The starting design is a 67-residue helical minibinder that lies against a mostly helical surface of its target, a MerR family transcriptional regulator from Gammaproteobacteria.

Target sequence: MVKSETRIEGVVMDEGFVVTLAELTQLCGSSGRTLQLLVGEGVLRPRAGGAPGEWRFDGVAVQRARRALRLRHDLELNLSGTALALDLLDELEALRERIRALEHQLGTLGGRDRG

Starting design: MSYASLAGIVALMRVAFFYAEGLVSPEEVEEVMESFRQSLIEDGESPEEAQRMVDRAERVLFRYLTQ

Structure prediction before any mutation:
Amino acid sequence: MVKSETRIEGVVMDEGFVVTLAELTQLCGSSGRTLQLLVGEGVLRPRAGGAPGEWRFDGVAVQRARRALRLRHDLELNLSGTALALDLLDELEALRERIRALEHQLGTLGGRDRG
Amino acid sequence: MSYASLAGIVALMRVAFFYAEGLVSPEEVEEVMESFRQSLIEDGESPEEAQRMVDRAERVLFRYLTQ
């Protein structure tokens, strides 16, 4: 973990650590090229910056990068396949959450919901 | 990585999700895994490599989806 938060451009970044591409390579044990390709595939979306040297990534992006790289290794996918697999897993998790919410809503309607 | 590999991983994602929801049987999961394995062999993988790839995919995807 790099202490990059305190005074990058004068912004206070408490739990919202942002990291550069170089710092992300250290956190993930990967190359800058691989991570740039993940940005190009839409797996990662930088918080800020246009050129790769200016990119900033928040904790969500760090977690997503680590997840993507783990999937790529474990499932032996190329980067495009990893992007698709990760998108599908995201959609399935989102679908599960919606199912759980609807089931709760139906249970509330079916029973008395006053308490 | 081949289309057979990706298609099999997608199919296994679906069946793992439905299994976690109680909507498919273990036998249906096995059918998907066997179809995946056969597709890899047809695409040129050795039977041993195909088996390893399917076993790993099952472990990884079920960890993600069946908590």

The binder's first and third helices form the interface. They cover a stretch of target leucines running from Leu71 to Leu95, bordered by charged residues such as Asp74, Glu76, Arg96 and Arg100. All structures and outcomes here are computed predictions, plausible but untested by experiment.

## Trial 1: A20L

Problem: Ala20, on the binder's first helix, only grazes target Arg96. What does the larger leucine do here?

Solution: Predicted binding is much stronger than for the starting design, and this variant becomes the current lead. Leu20 has no lasting target contact, while binder Tyr64 gains a hydrogen bond to target Asp74 and some third-helix packing is lost. These contacts do not readily explain so large a gain.

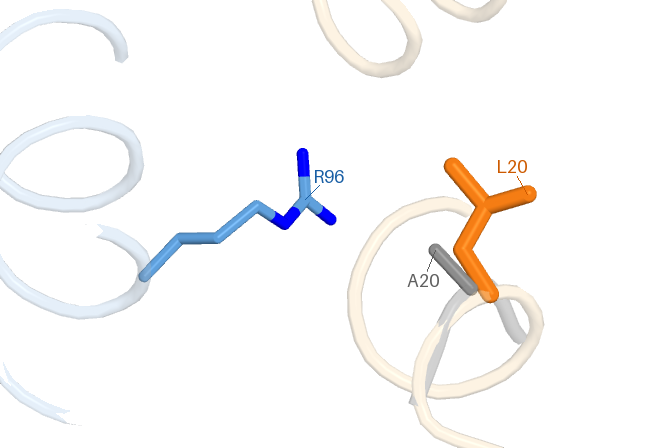
A20L near target Arg96, with the old binder laid onto the new pose, the old side chain in gray, the new in orange and the target in blue. These views use one predicted model apiece and draw its polar contacts as dashes; the description keeps to bonds found in a majority of the models.

## Trial 2: S5Y

Problem: Ser5, early in the binder's first helix, makes no consistent contact with the target. How does tyrosine compare?

Solution: The design ranks far better, so S5Y joins A20L in the current lead. Tyr5 hydrogen-bonds to the backbone of target Leu75 and rests against Leu77. Its long aromatic side chain probably carries a hydroxyl to a partner that serine cannot reach, covering nonpolar surface on the way.

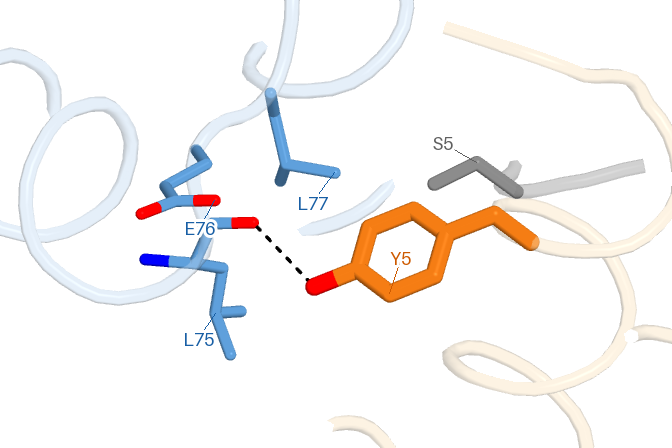
S5Y beside target Leu75, Glu76 and Leu77.

## Trial 3: V60R

Problem: Val60, on the binder's third helix, sits against target Asp74 and Leu75. What follows from placing a positive arginine near that aspartate?

Solution: The modelled interaction gets much weaker, and Val60 stays. The variant cannot be placed reliably, so its contacts are unknown. A long, charged side chain may be hard to fit where compact valine meets the target's leucine, even with an opposite charge nearby.

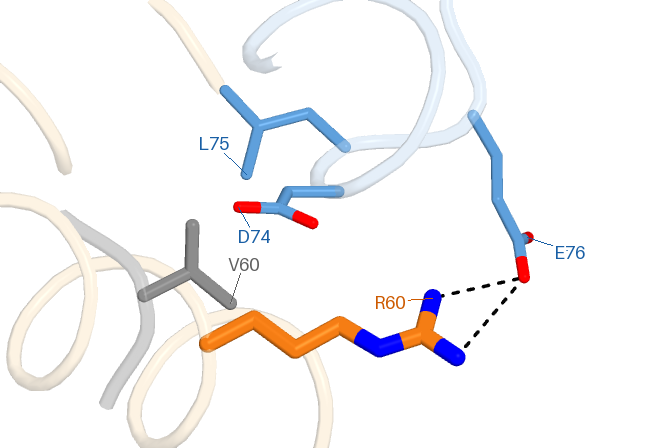
V60R with target Asp74, Leu75 and Glu76.

## Trial 4: V10A

Problem: Val10, on the binder's first helix, touches target Leu84 and Leu88. What happens when it is trimmed to alanine?

Solution: The ranking is essentially unchanged, and the current lead keeps valine. Ala10 just brushes target Leu88, which suggests that the packing at this position contributes little.

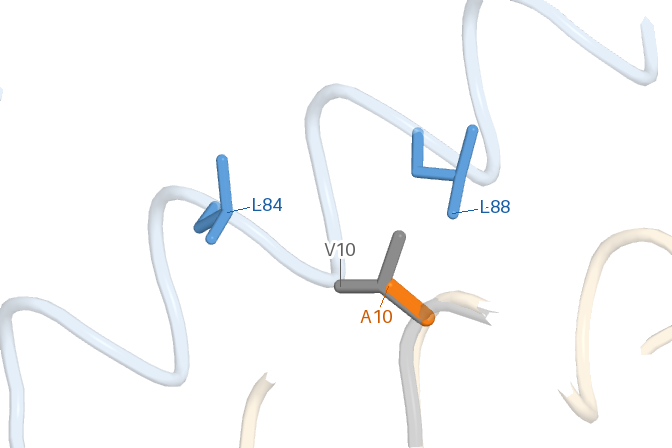
V10A near target Leu84 and Leu88.

## Trial 5: F18L

Problem: Phe18, further along the binder's first helix, leans on target Leu95. How does the smaller, nonaromatic leucine fare?

Solution: Predicted binding stays about the same, and Phe18 is retained. Leu18 has no persistent target contact, so the touch on Leu95 appears dispensable.

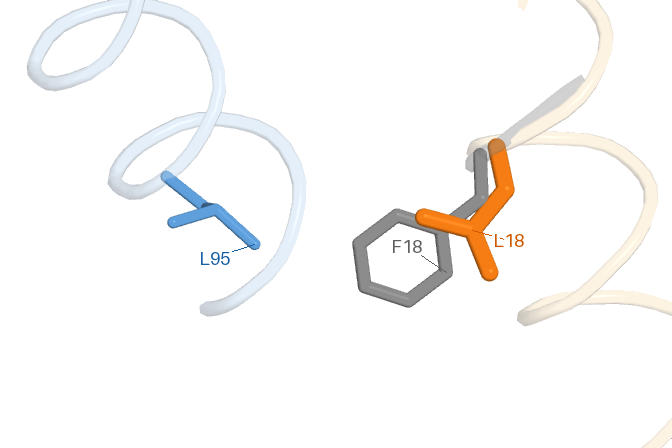
F18L next to target Leu95.

## Trial 6: Y5D

Problem: Binder Tyr5 hydrogen-bonds to the backbone of target Leu75 and covers Leu77. What is the effect of a short, negative aspartate?

Solution: This replacement is predicted to diminish binding greatly and is dropped. No dependable pose emerges. Like the original serine, aspartate lacks tyrosine's reach and nonpolar ring, and its charge might also be unwelcome near target Glu76.

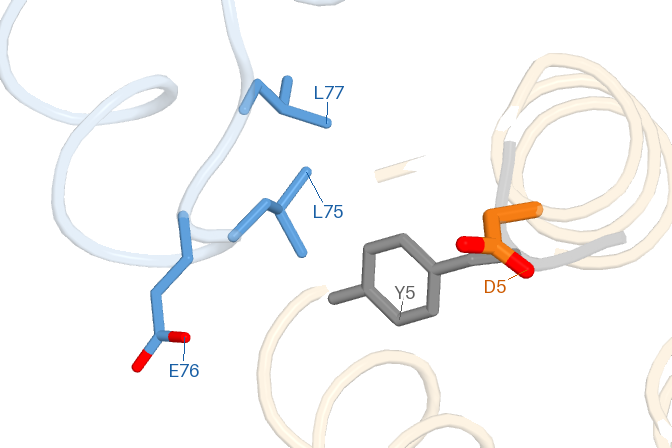
Y5D with target Leu75, Glu76 and Leu77.

## Trial 7: R56Y

Problem: Arg56, on the binder's third helix, hydrogen-bonds to the backbone of target Asp74 and forms a salt bridge with Glu76. What does tyrosine make of this site?

Solution: The variant is far inferior by the score, so arginine remains. Tyr56 makes only glancing contact with target Asp74, and binder Glu21 loses its salt bridge to target Arg100. The acidic patch probably favors a positive, flexible hydrogen-bond donor over a neutral ring.

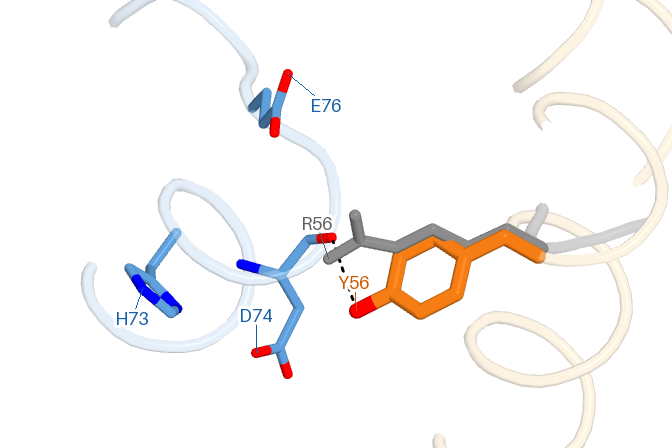
R56Y near target His73, Asp74 and Glu76.

## Trial 8: F17Y

Problem: Phe17, on the binder's first helix, nestles among target Leu92, Leu95, Arg96 and Ile99. Tyrosine adds a single hydroxyl; what does that do?

Solution: Predicted binding is much weaker, and the current lead stands. Tyr17 touches target Leu92 and Arg96 and hydrogen-bonds to their backbones, but no longer contacts Leu95 or Ile99. The new bonds probably cannot repay the lost packing and the cost of taking a hydroxyl out of water.

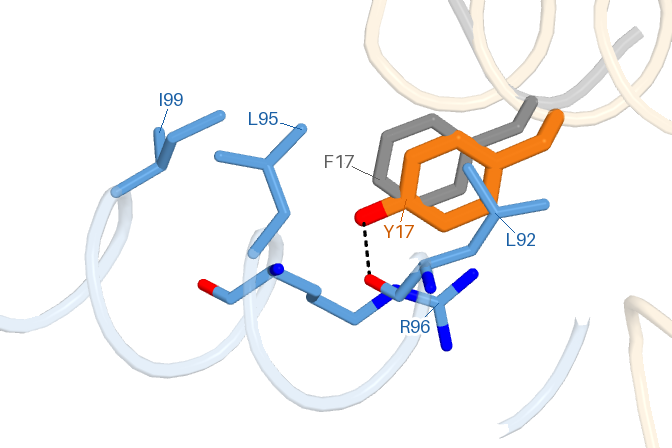
F17Y among target Leu92, Leu95, Arg96 and Ile99.

## Trial 9: F18W

Problem: Binder Phe18 lies against target Leu95. How does the design respond to tryptophan's larger ring system?

Solution: It ranks about level with the current lead, which is kept. Trp18 meets the same target leucine and finds no additional partner. Since leucine is also tolerated here, side-chain size seems to matter little.

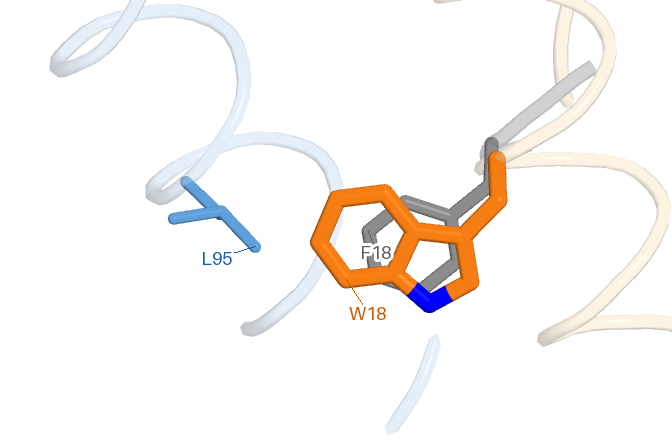
F18W beside target Leu95.

## Trial 10: M13F

Problem: Met13, midway along the binder's first helix, reaches target Ala85, Leu88, Leu89 and Leu92. What happens with phenylalanine, another hydrophobic residue?

Solution: The design ranks far worse, and methionine is kept. Phe13 still contacts the three target leucines but loses Ala85. Flexible methionine likely follows the shape of this hollow in a way that a rigid ring cannot.

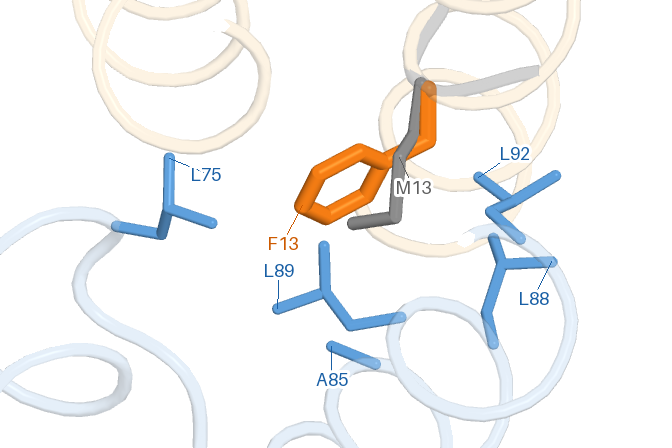
M13F with target Leu75, Ala85, Leu88, Leu89 and Leu92.

## Trial 11: L61Y

Problem: Leu61, on the binder's third helix, meets target Leu75. How does tyrosine do in its place?

Solution: The modelled interaction gets far weaker, so Leu61 stays. Tyr61 contacts target Leu89 instead of Leu75, and binder Leu65 loses its backbone hydrogen bond to target Arg96. The bulkier side chain may have to point elsewhere, disturbing the end of the helix.

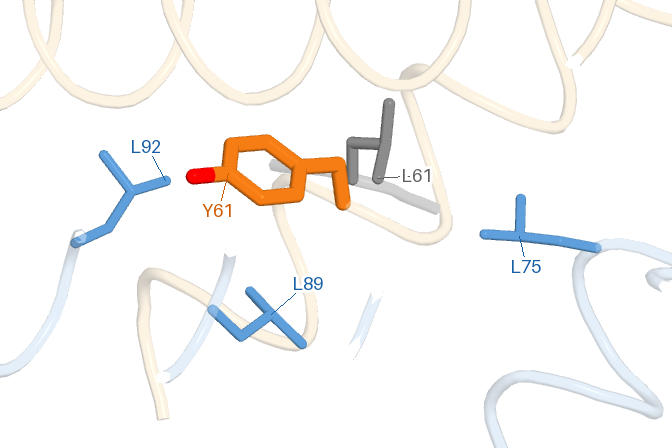
L61Y near target Leu75, Leu89 and Leu92.

## Trial 12: F17K

Problem: The ring of binder Phe17 contacts target Leu92, Leu95, Arg96 and Ile99. What comes of a flexible, positive lysine here?

Solution: By the score, this variant is far inferior and is set aside. Its pose is too uncertain to assign contacts. Lysine would plausibly remove the ring's packing while bringing a positive charge close to both nonpolar side chains and target Arg96.

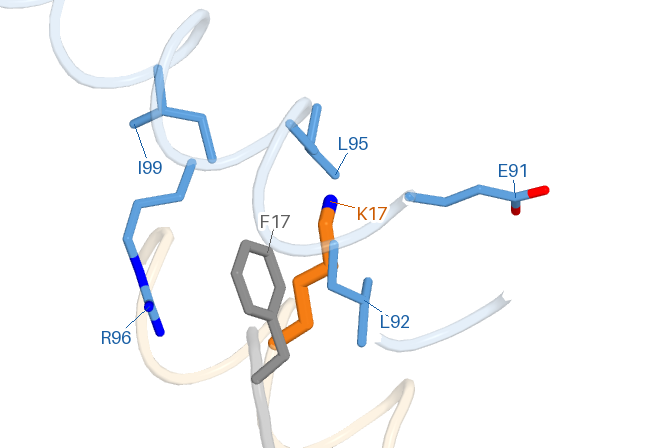
F17K laid onto the earlier design's pose, with target Glu91, Leu92, Leu95, Arg96 and Ile99.

## Trial 13: E21D

Problem: Glu21, on the binder's first helix, forms salt bridges with target Arg96 and Arg100 and touches Ile99. Aspartate has the same charge but is one carbon shorter. Does length matter?

Solution: Predicted binding is weaker, and glutamate remains. Asp21 pairs only with target Arg96, while binder Phe17 loses contact with target Leu95 and Ile99. Glutamate's extra reach probably lets it engage both arginines at once.

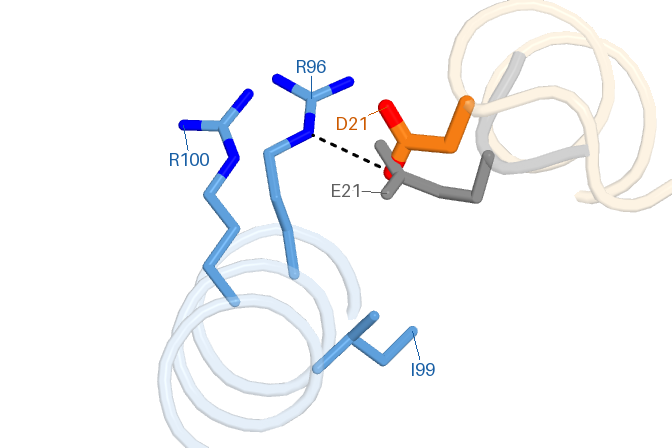
E21D with target Arg96, Ile99 and Arg100.

## Trial 14: L65F

Problem: Leu65, near the end of the binder's third helix, hydrogen-bonds through its backbone to target Arg96. What does phenylalanine change?

Solution: The variant ranks worse and is not carried forward. Phe65 lies against target Leu89 and Leu92, but the backbone bond disappears and binder Met13 loses touch with target Leu92. The ring seems to gain its contacts at the expense of more useful ones.

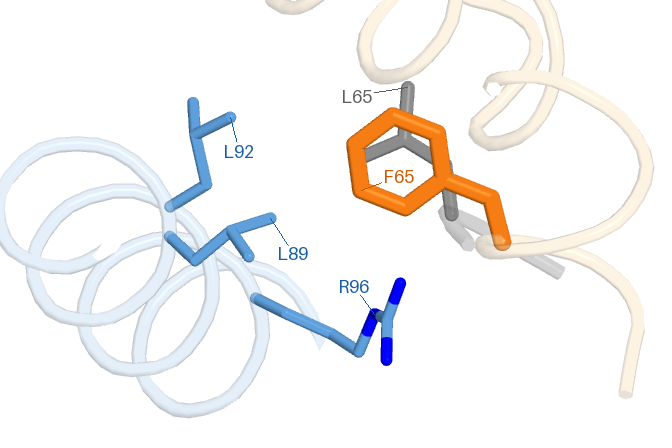
L65F beside target Leu89, Leu92 and Arg96.

## Trial 15: L6A

Problem: Leu6, on the binder's first helix, covers target Gly81 and Leu84. What is the result of shortening it to alanine?

Solution: L6A is predicted to diminish binding, so the current lead keeps leucine. Ala6 no longer holds any target contact. Because the target's glycine has no side chain, the binder probably has to supply the bulk that fills this space.

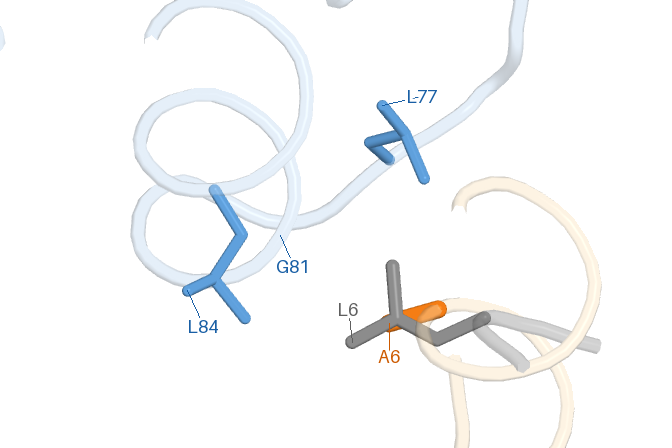
L6A near target Leu77, Gly81 and Leu84.

## Trial 16: Y64E

Problem: Tyr64, on the binder's third helix, rests on target Leu71 and Asp74, hydrogen-bonding to Asp74 and to the backbones of Arg70 and Leu71. How does a negative glutamate compare?

Solution: The modelled interaction gets stronger, and Y64E enters the current lead alongside A20L and S5Y. Glu64 forms salt bridges with target Arg67 and Arg70, hydrogen-bonds through its own backbone to Arg67, and touches Leu71 and Leu89. Matching the charge of these arginines likely outweighs the loss of tyrosine's hydrogen bonds.

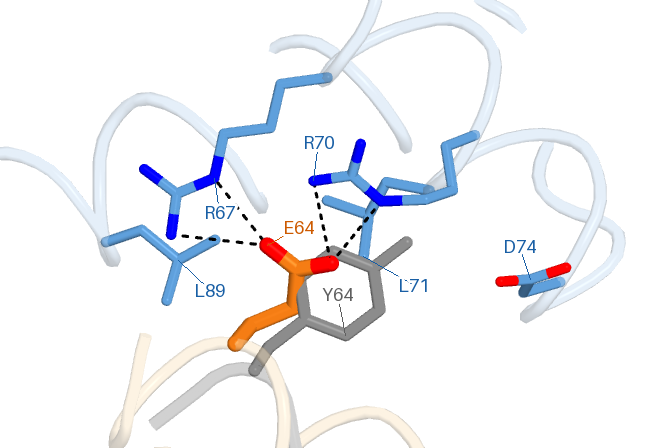
Y64E with target Arg67, Arg70, Leu71, Asp74 and Leu89.

## Trial 17: F17D

Problem: In the current lead, binder Phe17 touches target Leu92, Leu95 and Arg96. What happens when aspartate offers that arginine an opposite charge?

Solution: The design is inferior by the score, and Phe17 stays. Asp17 forms a salt bridge with target Arg96 and still touches Leu92, but loses Leu95. Together with the tyrosine and lysine results, this suggests that nonpolar coverage is worth more here than polar bonds.

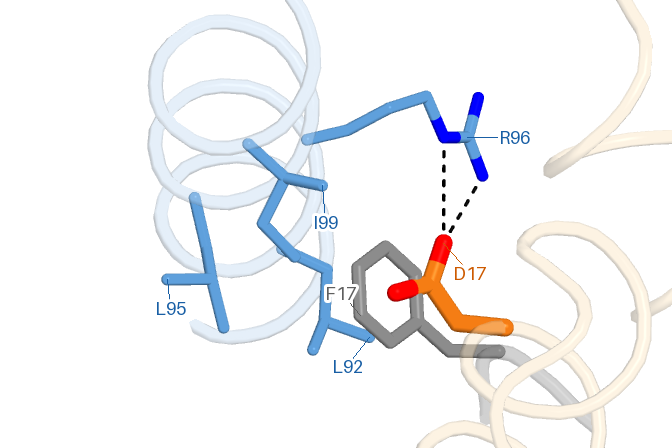
F17D among target Leu92, Leu95, Arg96 and Ile99.

## Trial 18: S35A

Problem: Ser35, on the binder's second helix, has no regular contact with the target. Does alanine, which favors helices, make a difference?

Solution: Predicted binding hardly moves, and serine is retained. Ala35 likewise makes no lasting target contact, so the position is probably too remote for this small change to matter.

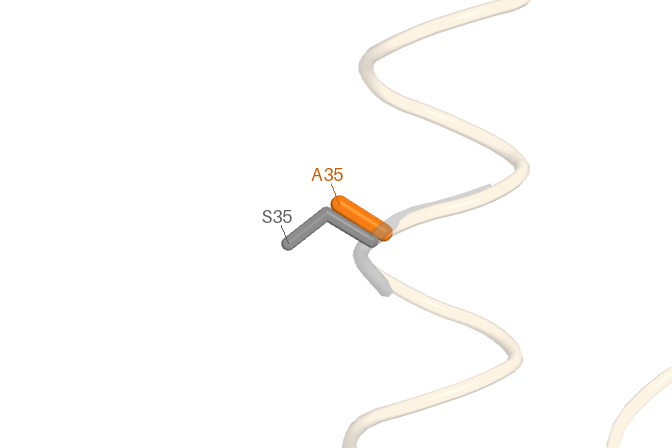
S35A, with no target residue close enough to be drawn.

## Trial 19: E64K

Problem: Binder Glu64 pairs with target Arg67 and Arg70 and lies against Leu71 and Leu89. What does reversing its charge with lysine do?

Solution: The variant ranks far worse, leaving glutamate in place. Lys64 keeps contact with target Leu71 and forms a salt bridge with Asp74, but sits close to the like charge of Arg70. Binder Glu21 also loses its bridge to target Arg100. The new pairing probably cannot offset the repulsion and the lost bridges.

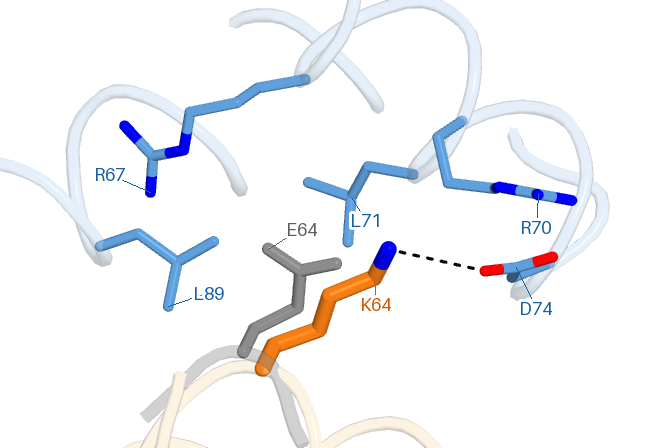
E64K near target Arg67, Arg70, Leu71, Asp74 and Leu89.

## The final design

The best design of the series carries S5Y, A20L and Y64E. It ranks far better than the starting design, and its interface is predicted with confidence.

Final sequence: MSYAYLAGIVALMRVAFFYLEGLVSPEEVEEVMESFRQSLIEDGESPEEAQRMVDRAERVLFRELTQ

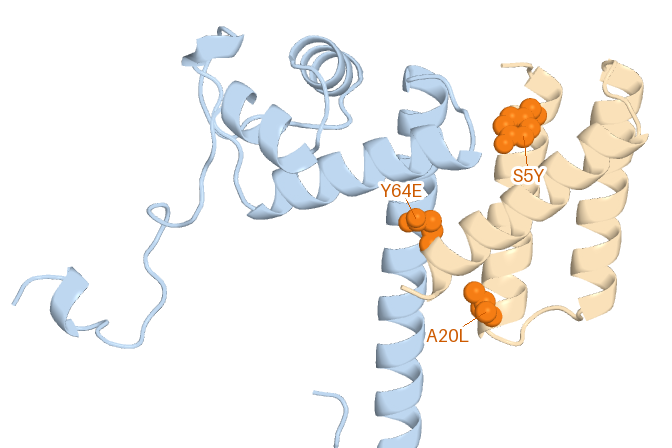
The whole final complex, with the target in pale blue, the binder in pale orange and the side chains that differ from the start as orange spheres.

Over the target's leucines, the predictions favor nonpolar binder side chains of the right shape: Leu6, flexible Met13, aromatic Phe17, compact Val60 and Leu61. Tyr5 extends that coverage and adds a hydrogen bond to the target's backbone. Leucine is also preferred to alanine at position 20, for reasons the contacts leave unclear.

Around this core, they favor complementary charges with enough reach: binder Glu21 for target Arg96 and Arg100, binder Glu64 for target Arg67 and Arg70, and binder Arg56 near target Asp74 and Glu76. Binder positions 10, 18 and 35 tolerate the replacements tried.

The predictions disfavor polar or charged groups at binder position 17, arginine at 60, lysine at 64, shorter side chains at 5, 6 and 21, and the aromatic rings tried at 13, 56, 61 and 65.